# Shaping a Minibinder for a Histone Acetyltransferase

An arginine sits on one helix of our target, with a phenylalanine one turn before it and an aspartate one turn after. The target is a histone acetyltransferase from Gammaproteobacteria, possibly a single domain of it.

Target sequence: MIQGVESLPLRYSPILPSEAETQFSVIKEALYSHVEAVFGWDDEFQRQRINNDYQPDWFYWIHDQGERIGLVCYKPYQQAYHVHLLIVFPQYQNQKLRYRVMRDIQDLAIKEERETITLSSFRRNQQAIAFYQRLGYQIADDSEADFVSLALRVTK

Starting minibinder, 93 residues: MEEYKQEFRNLLEEVKEYIKMIGWRALLAYIRELEDNIKFATTRESVYSLATFAIAVLDHMVRKKASARTPEGLKVKNYLKGKALELKEKVSQ

Predicted complex (target, then binder):
């Protein structure tokens, strides 16, 4: 809960099959620079990753007061939720929306009696790593050259 | 169902060795992701999809790395892709 002013809840909706190209474009715009730097970007490969490494029901559009503001991808994973993607469109950034989404995932994890939230970030994306650390996430694995794993223990 | 998952895990071990041979260790992150996803797969459809993505990794290596395009690299890639395709066929029946 944000102190001092209570925000209206965010709403989450599934990605419709007719929205697949919009989904891909949103993901490409957010990830291109990091993926290009580490792996080289390839449209076909990334489409295969979205379609076959992830599942459709892990993805949600994020809505704030009827306006689409981003995309989130997370899945149940053992006694955790694992967050694959958190994208807030550029015009909505710096409005604590990423914090609110992560808070919603934490609340869901607590309600479902899960123990942790986990995620990985590109090492080069220091802004994202710093964001998660400010939310209390701790580095869980720092042994890889290109990725840092982070985790938060959730408590009631 | 565990037979298919174990066959997929065995395939991933061979793909990891191929990635190391080609010299593109960053791609091991995707194989680790596949290992995590297969651990909790409960349907044939999930195994089918994960095998499809394993093929996408192999194809990507050939598209992006000259060392994967040598006769030796292509031979190993085609062998591994064949194993992935066979698994996809098995889980589709």
């Amino acid at each position: 809960m944000i102190q001092g002013v209570e925000s209206l809840p965010l709403r989450y909706s599934p990605i419709l099959p007719s929205e697949a190209e919009t989904q891909f474009s949103v993901i490409k715009e957010a990830l291109y620079s990091h993926v290009e730097a580490v792996f080289g970007w390839d449209d076909e490969f990334q489409r295969q990753r979205i379609n076959n490494d992830y599942q459709p029901d892990w993805f949600y559009w994020i809505h704030d007061q009827g306006e689409r503001i981003g995309l989130v991808c997370y899945k149940p994973y053992q006694q955790a939720y694992h967050v694959h993607l958190l994208i807030v469109f550029p015009q909505y950034q710096n409005q604590k929306l990423r914090y609110r989404v992560m808070r919603d995932i934490q609340d869901l994890a607590i309600k479902e009696e899960r123990e942790t939230i986990t995620l990985s970030s590109f090492r080069r994306n220091q802004q994202a790593i710093a964001f998660y650390q400010r939310l209390g996430y701790q580095i869980a694995d720092d042994s890889e050259a290109d990725f840092v794993s982070l985790a938060l223990r959730v408590t009631k | 169902m565990e037979e298919y998952k174990q066959e997929f895990r065995n395939l991933l071990e061979e793909v990891k060795e191929y990635i190391k041979m080609i010299g593109w260790r960053a791609l091991l992150a995707y194989i680790r992701e596949l290992e995590d996803n297969i651990k909790f797969a409960t349907t044939r459809e999930s195994v089918y999809s994960l095998a499809t993505f394993a093929i996408a990794v192999l194809d990507h290596m050939v598209r992006k790395k000259a060392s994967a395009r040598t006769p030796e690299g292509l031979k190993v890639k085609n062998y591994l892709k064949g194993k992935a395709l066979e698994l996809k066929e098995k889980v589709s029946q």

That arginine is Arg49, between Phe45 and Asp53, and the binder faces the site with helices 2 and 3. Every structure and outcome here is a computational prediction, and none comes from an assay. We compare each design with the parent sequence, meaning the best so far.

## 1. W24Y and F53I

Q: Is the W24Y, F53I design predicted to bind more strongly than the parent sequence, or more weakly?

A: Neither; it comes out about equal, and the parent stays. Binder Phe53 lies against target Phe45, Gln48, Arg49, Asn52 and Asp53, whereas isoleucine reaches only Gln48 and Arg49. In the binder's loop, Tyr24 still touches target Phe39 and adds a hydrogen bond to its backbone. Gains may offset losses.

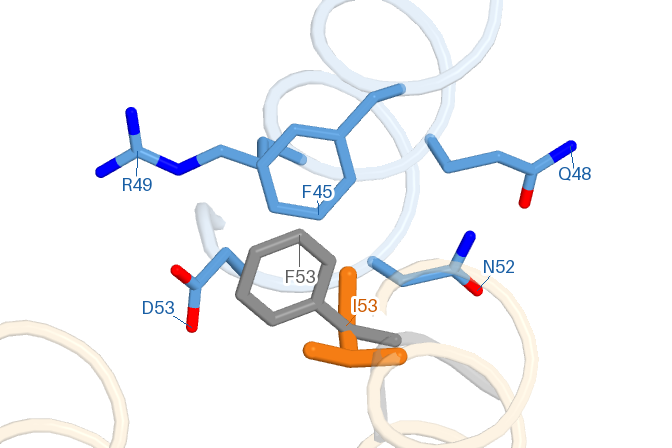
F53I, with the old side chain gray, the new one orange, and target residues including Phe45, Gln48 and Arg49 blue. Throughout, dashed lines are the polar contacts of just the one model drawn; a bond that most other predictions lack is treated as absent in the text.

## 2. N37W

Q: Would you expect N37W to help this binder engage the target?

A: No, it should hinder engagement. Asn37, on binder helix 2, hydrogen-bonds to target Lys75 and to both the side chain and backbone of Asp53. Tryptophan keeps only the backbone bond, and its new packing on target Gln55 and Trp58 apparently cannot compensate.

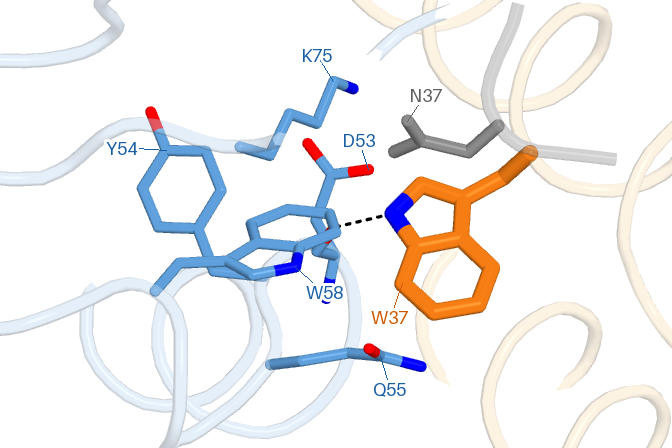
N37W beside target Asp53, Gln55, Trp58 and Lys75.

## 3. L27E and E33K

Q: Do L27E and E33K together hurt or help predicted binding?

A: They hurt badly, leaving no reliable model of the complex. On the parent's helix 2, Leu27 rests on target Phe39 and Glu33 forms a salt bridge with target Arg49. Charge beside an aromatic ring, lysine facing arginine, or both could be responsible.

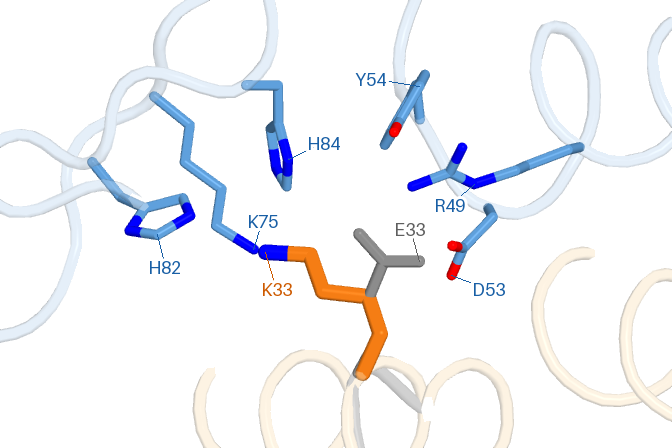
E33K laid onto the parent's pose, near target Arg49, Asp53 and Lys75.

## 4. R32M

Q: Is R32M likely to reinforce the interaction?

A: No, predicted binding is about the same, so we keep the parent. Arg32 on binder helix 2 pairs with target Glu144, while methionine finds no lasting partner. This salt bridge to a target loop seems dispensable.

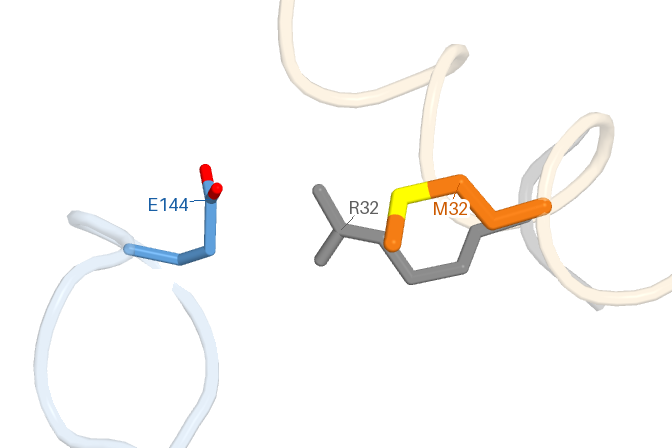
R32M beside target Glu144.

## 5. E33Y

Q: Which better describes the E33Y design, a stronger predicted binder or a weaker one?

A: A far weaker one, with no dependable placement on the target. The binder gives up its salt bridge to target Arg49, and a bulky, neutral ring is presumably a poor substitute for the carboxylate.

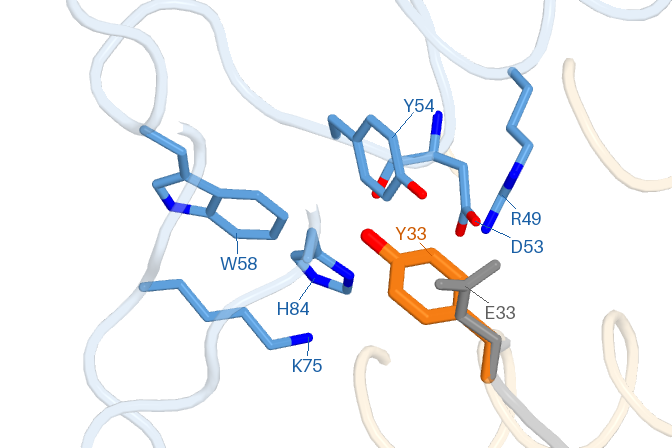
E33Y overlaid on the parent's pose, near target Arg49, Asp53 and Tyr54.

## 6. D36V and L50K

Q: Should D36V with L50K help the binder engage?

A: No, engagement is predicted to suffer greatly, and the binding arrangement becomes uncertain. Valine cannot make binder Asp36's hydrogen bond to target Tyr77. On helix 3, Leu50 only grazes target Asn52 and Asp53, so lysine might instead disturb the binder's own packing. We cannot separate the two effects.

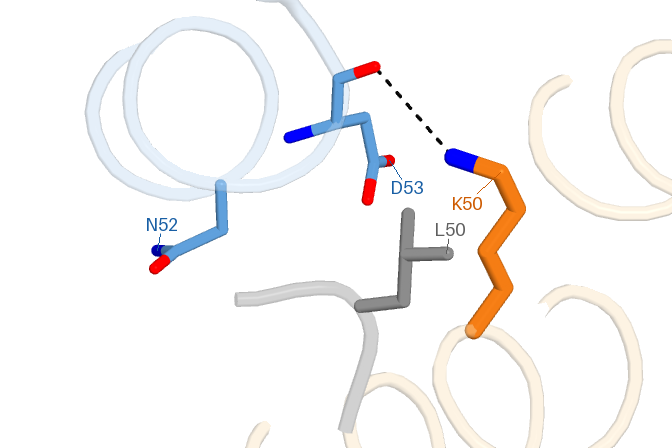
L50K beside target Asn52 and Asp53.

## 7. E33D

Q: Does E33D hurt or help computed binding?

A: Neither, and Glu33 stays. The shorter aspartate stops packing on target Asp53, though it remains near that like charge, and it preserves the salt bridge to target Arg49. Charge appears to matter more than length.

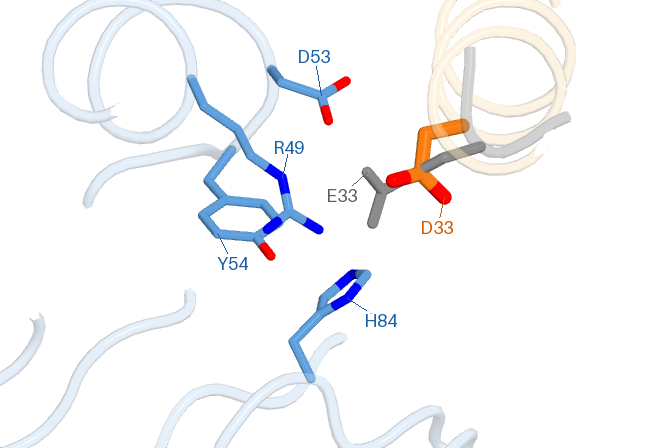
E33D beside target Arg49 and Asp53.

## 8. F53D

Q: Is the interaction likely to be reinforced by F53D?

A: No, it is predicted to be severely undermined, and no convincing complex emerges. The binder loses the ring spanning the target helix from Phe45 to Asp53. Burying a carboxylate there, close to the target's own aspartate, is probably costly.

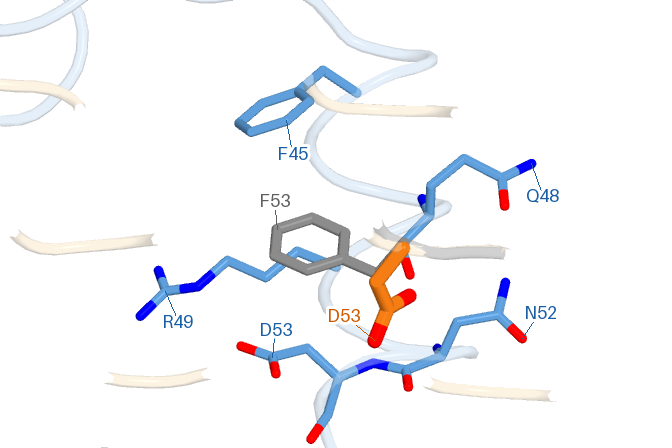
Binder F53D laid onto the parent's pose, against target Phe45, Arg49 and Asp53.

## 9. F53Y

Q: Does F53Y make a stronger predicted binder, or a weaker one?

A: A weaker one. Tyrosine still meets target Phe45, Arg49 and Asp53 but loses Gln48 and Asn52, and binder Lys64 comes off target Asp42. Perhaps the ring shifts to accommodate its polar hydroxyl.

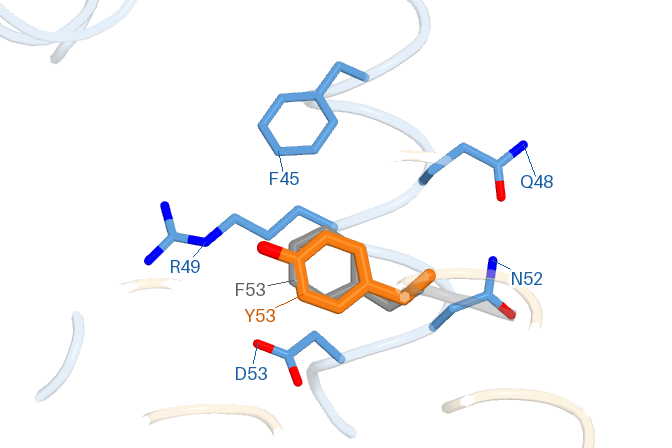
F53Y among target Phe45, Gln48, Arg49, Asn52 and Asp53.

## 10. S46R

Q: Would you expect S46R to help engagement?

A: Yes, it should help, and it joins the parent sequence. Ser46 on binder helix 3 hardly reaches target Gln55. Arginine packs against that residue and hydrogen-bonds to it, as well as to the backbone of target Asn52 and Asp53. Its length and multiple donors plausibly suit the carbonyls at this helix's end.

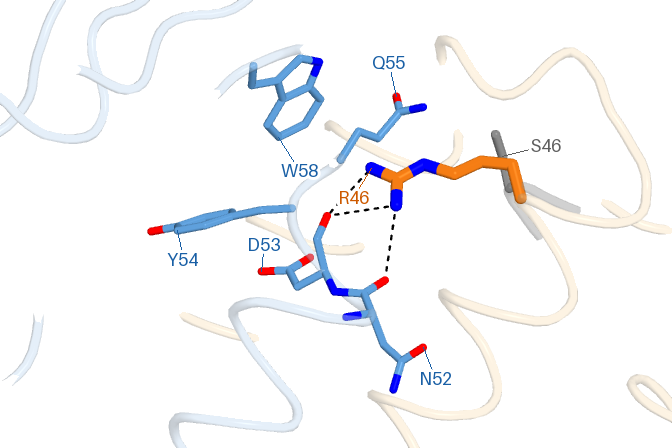
S46R beside target Asn52, Asp53 and Gln55.

## 11. W24M and F53H

Q: Do W24M and F53H hurt or help predicted binding?

A: They hurt greatly. Binder Trp24 only brushes target Phe39 in this parent, and methionine makes no consistent contact. Binder His53 loses target Gln48, while Arg46 loses its hydrogen bond to target Gln55. A more polar ring may suit this patch poorly, though neither mutation is tested alone.

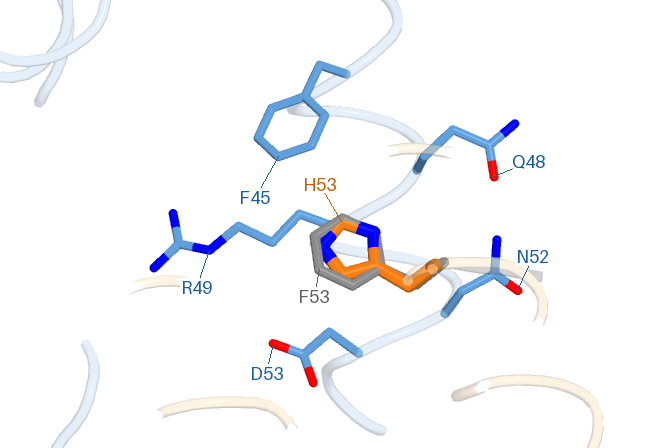
F53H beside target Phe45, Gln48 and Arg49.

## 12. F53W and A56G

Q: Are F53W and A56G likely to reinforce the interaction?

A: No, the modelled interaction is much weaker. Binder Trp53 loses target Asp53, and Gly56 scarcely meets target Gln48, where alanine packs. Despite new hydrogen bonds elsewhere, binder Asn37 loses those to target Lys75 and the Asp53 backbone. The larger ring may shift the interface, or glycine may loosen helix 3.

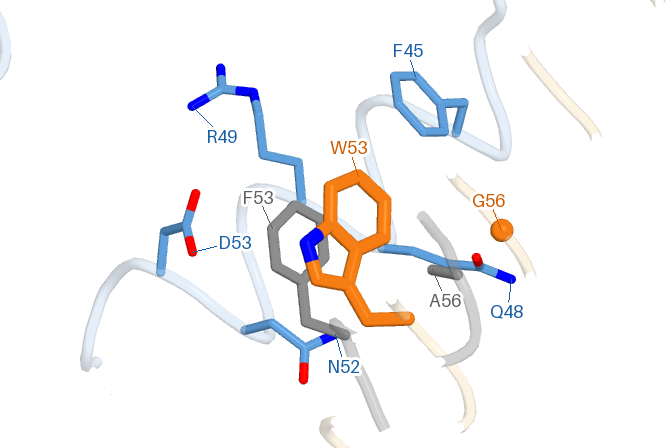
F53W and A56G facing target Phe45, Gln48 and Asp53.

## 13. Y30Q

Q: Is the Y30Q design expected to bind more strongly or more weakly?

A: Neither; it is roughly equivalent, and Tyr30 stays. This helix 2 tyrosine lies against target Phe39, Phe45 and Arg49 and hydrogen-bonds to Gln46. Glutamine instead bonds to target Arg49 and Asp53, seemingly a fair exchange.

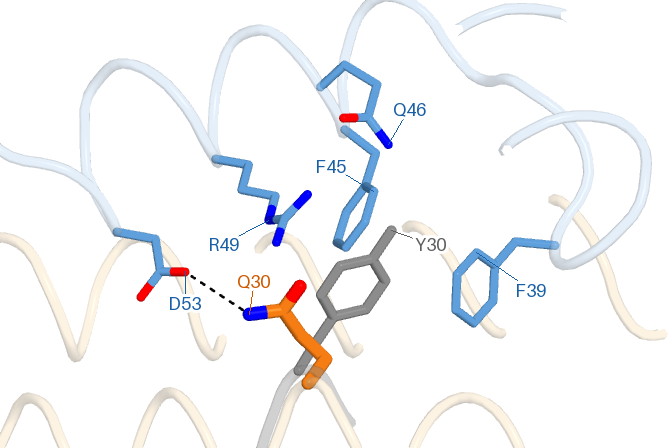
Y30Q among target Phe39, Phe45, Gln46, Arg49 and Asp53.

## 14. N37R and S49Q

Q: Would you expect N37R with S49Q to help the binder engage?

A: No, they should hinder it severely, and no trustworthy pose results. Arginine replaces binder Asn37's hydrogen-bonding amide with a positive charge near target Lys75. Glutamine adds bulk where binder Ser49 meets target Asn52. Either could spoil the fit.

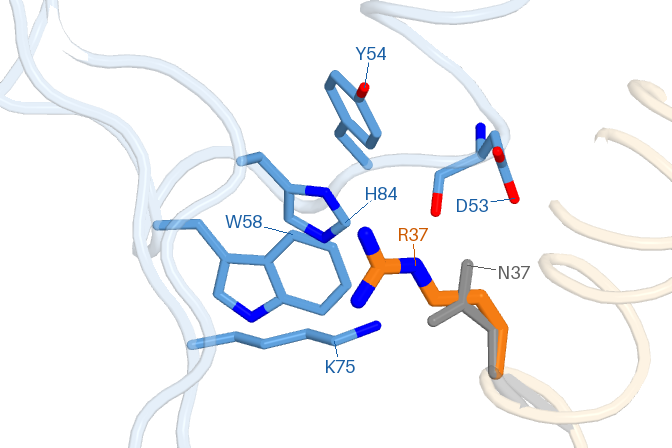
N37R overlaid on the parent's pose, near target Asp53, Trp58 and Lys75.

## 15. N37W with Arg46 present

Q: Now that the parent carries Arg46, does N37W hurt or help predicted binding?

A: It hurts heavily, and this time the binder cannot be placed with confidence. As in design 2, tryptophan probably fails to replace asparagine's bonds to target Asp53 and Lys75. The contacts do not explain the larger penalty.

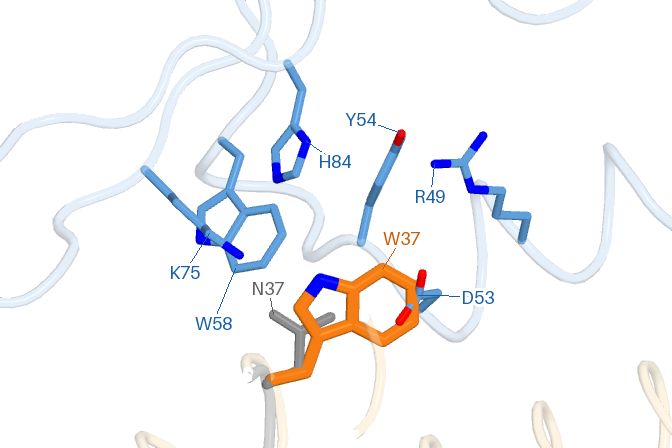
N37W laid onto the parent's pose, near target Asp53, Trp58 and Lys75.

## 16. E33L

Q: Is E33L likely to reinforce the interaction?

A: No, predicted binding falls sharply. Leucine removes a like charge near target Asp53, which it only skims, but forfeits the salt bridge to target Arg49. Binder Asn37 also loses its bonds to target Lys75 and the Asp53 backbone. Together with designs 5 and 7, this suggests position 33 needs an acid.

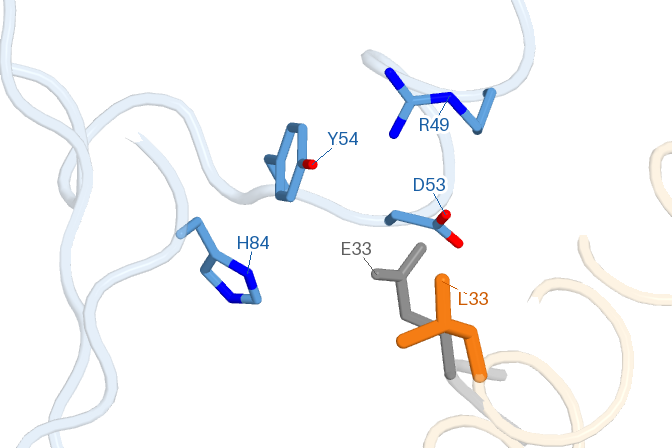
E33L beside target Arg49 and Asp53.

## 17. L27M and A29F

Q: Which better describes the L27M, A29F design, a stronger predicted binder or a weaker one?

A: A stronger one, and we keep both mutations. On binder helix 2, Met27 settles against target Phe39, which Leu27 only grazes in the parent. Phe29 retains alanine's contact with target Phe147 and also reaches Phe39, while binder Arg25 gains a salt bridge to target Glu144. Better burial of the target's rings may explain the gain, but the credit belongs to the pair.

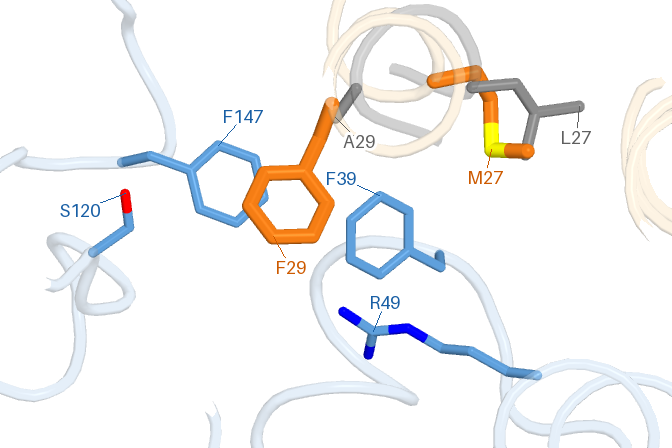
L27M and A29F near target Phe39, Arg49, Ser120 and Phe147.

## What this target wants

Design 17, carrying L27M, A29F and S46R, is the best overall. It is predicted to bind far better than the start, through a confidently modelled interface.

Final sequence: MEEYKQEFRNLLEEVKEYIKMIGWRAMLFYIRELEDNIKFATTRERVYSLATFAIAVLDHMVRKKASARTPEGLKVKNYLKGKALELKEKVSQ

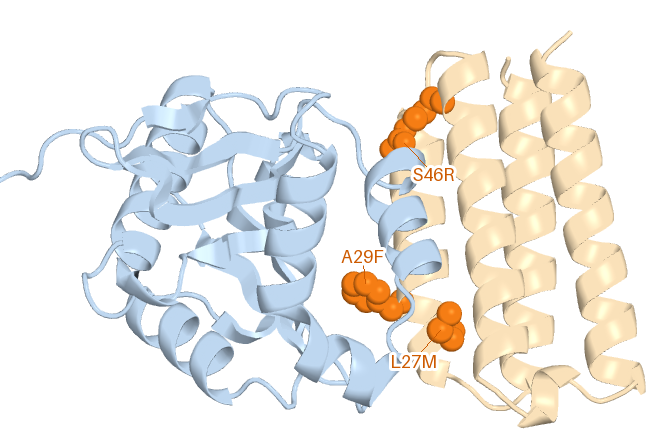
The final complex, with the target pale blue, the binder pale orange, and the L27M, A29F and S46R side chains as orange spheres.

The predictions favor a core of three binder positions. Position 33 needs glutamate or aspartate opposite target Arg49. Position 37 does best with asparagine, linking target Asp53 and Lys75. Position 53 suits a nonpolar side chain along the target helix: phenylalanine serves well, and isoleucine is tolerated alongside W24Y.

Around that core, they favor arginine at 46 to reach the target's backbone, and methionine at 27 together with phenylalanine at 29 to cover target Phe39 and Phe147. Binder positions 30 and 32 appear more forgiving.

They disfavor removing the acid at 33, adding bulk at 37, and putting a charge or hydroxyl at 53. In this series, the predicted gains come from keeping the core intact and extending side chains that have target surface within reach.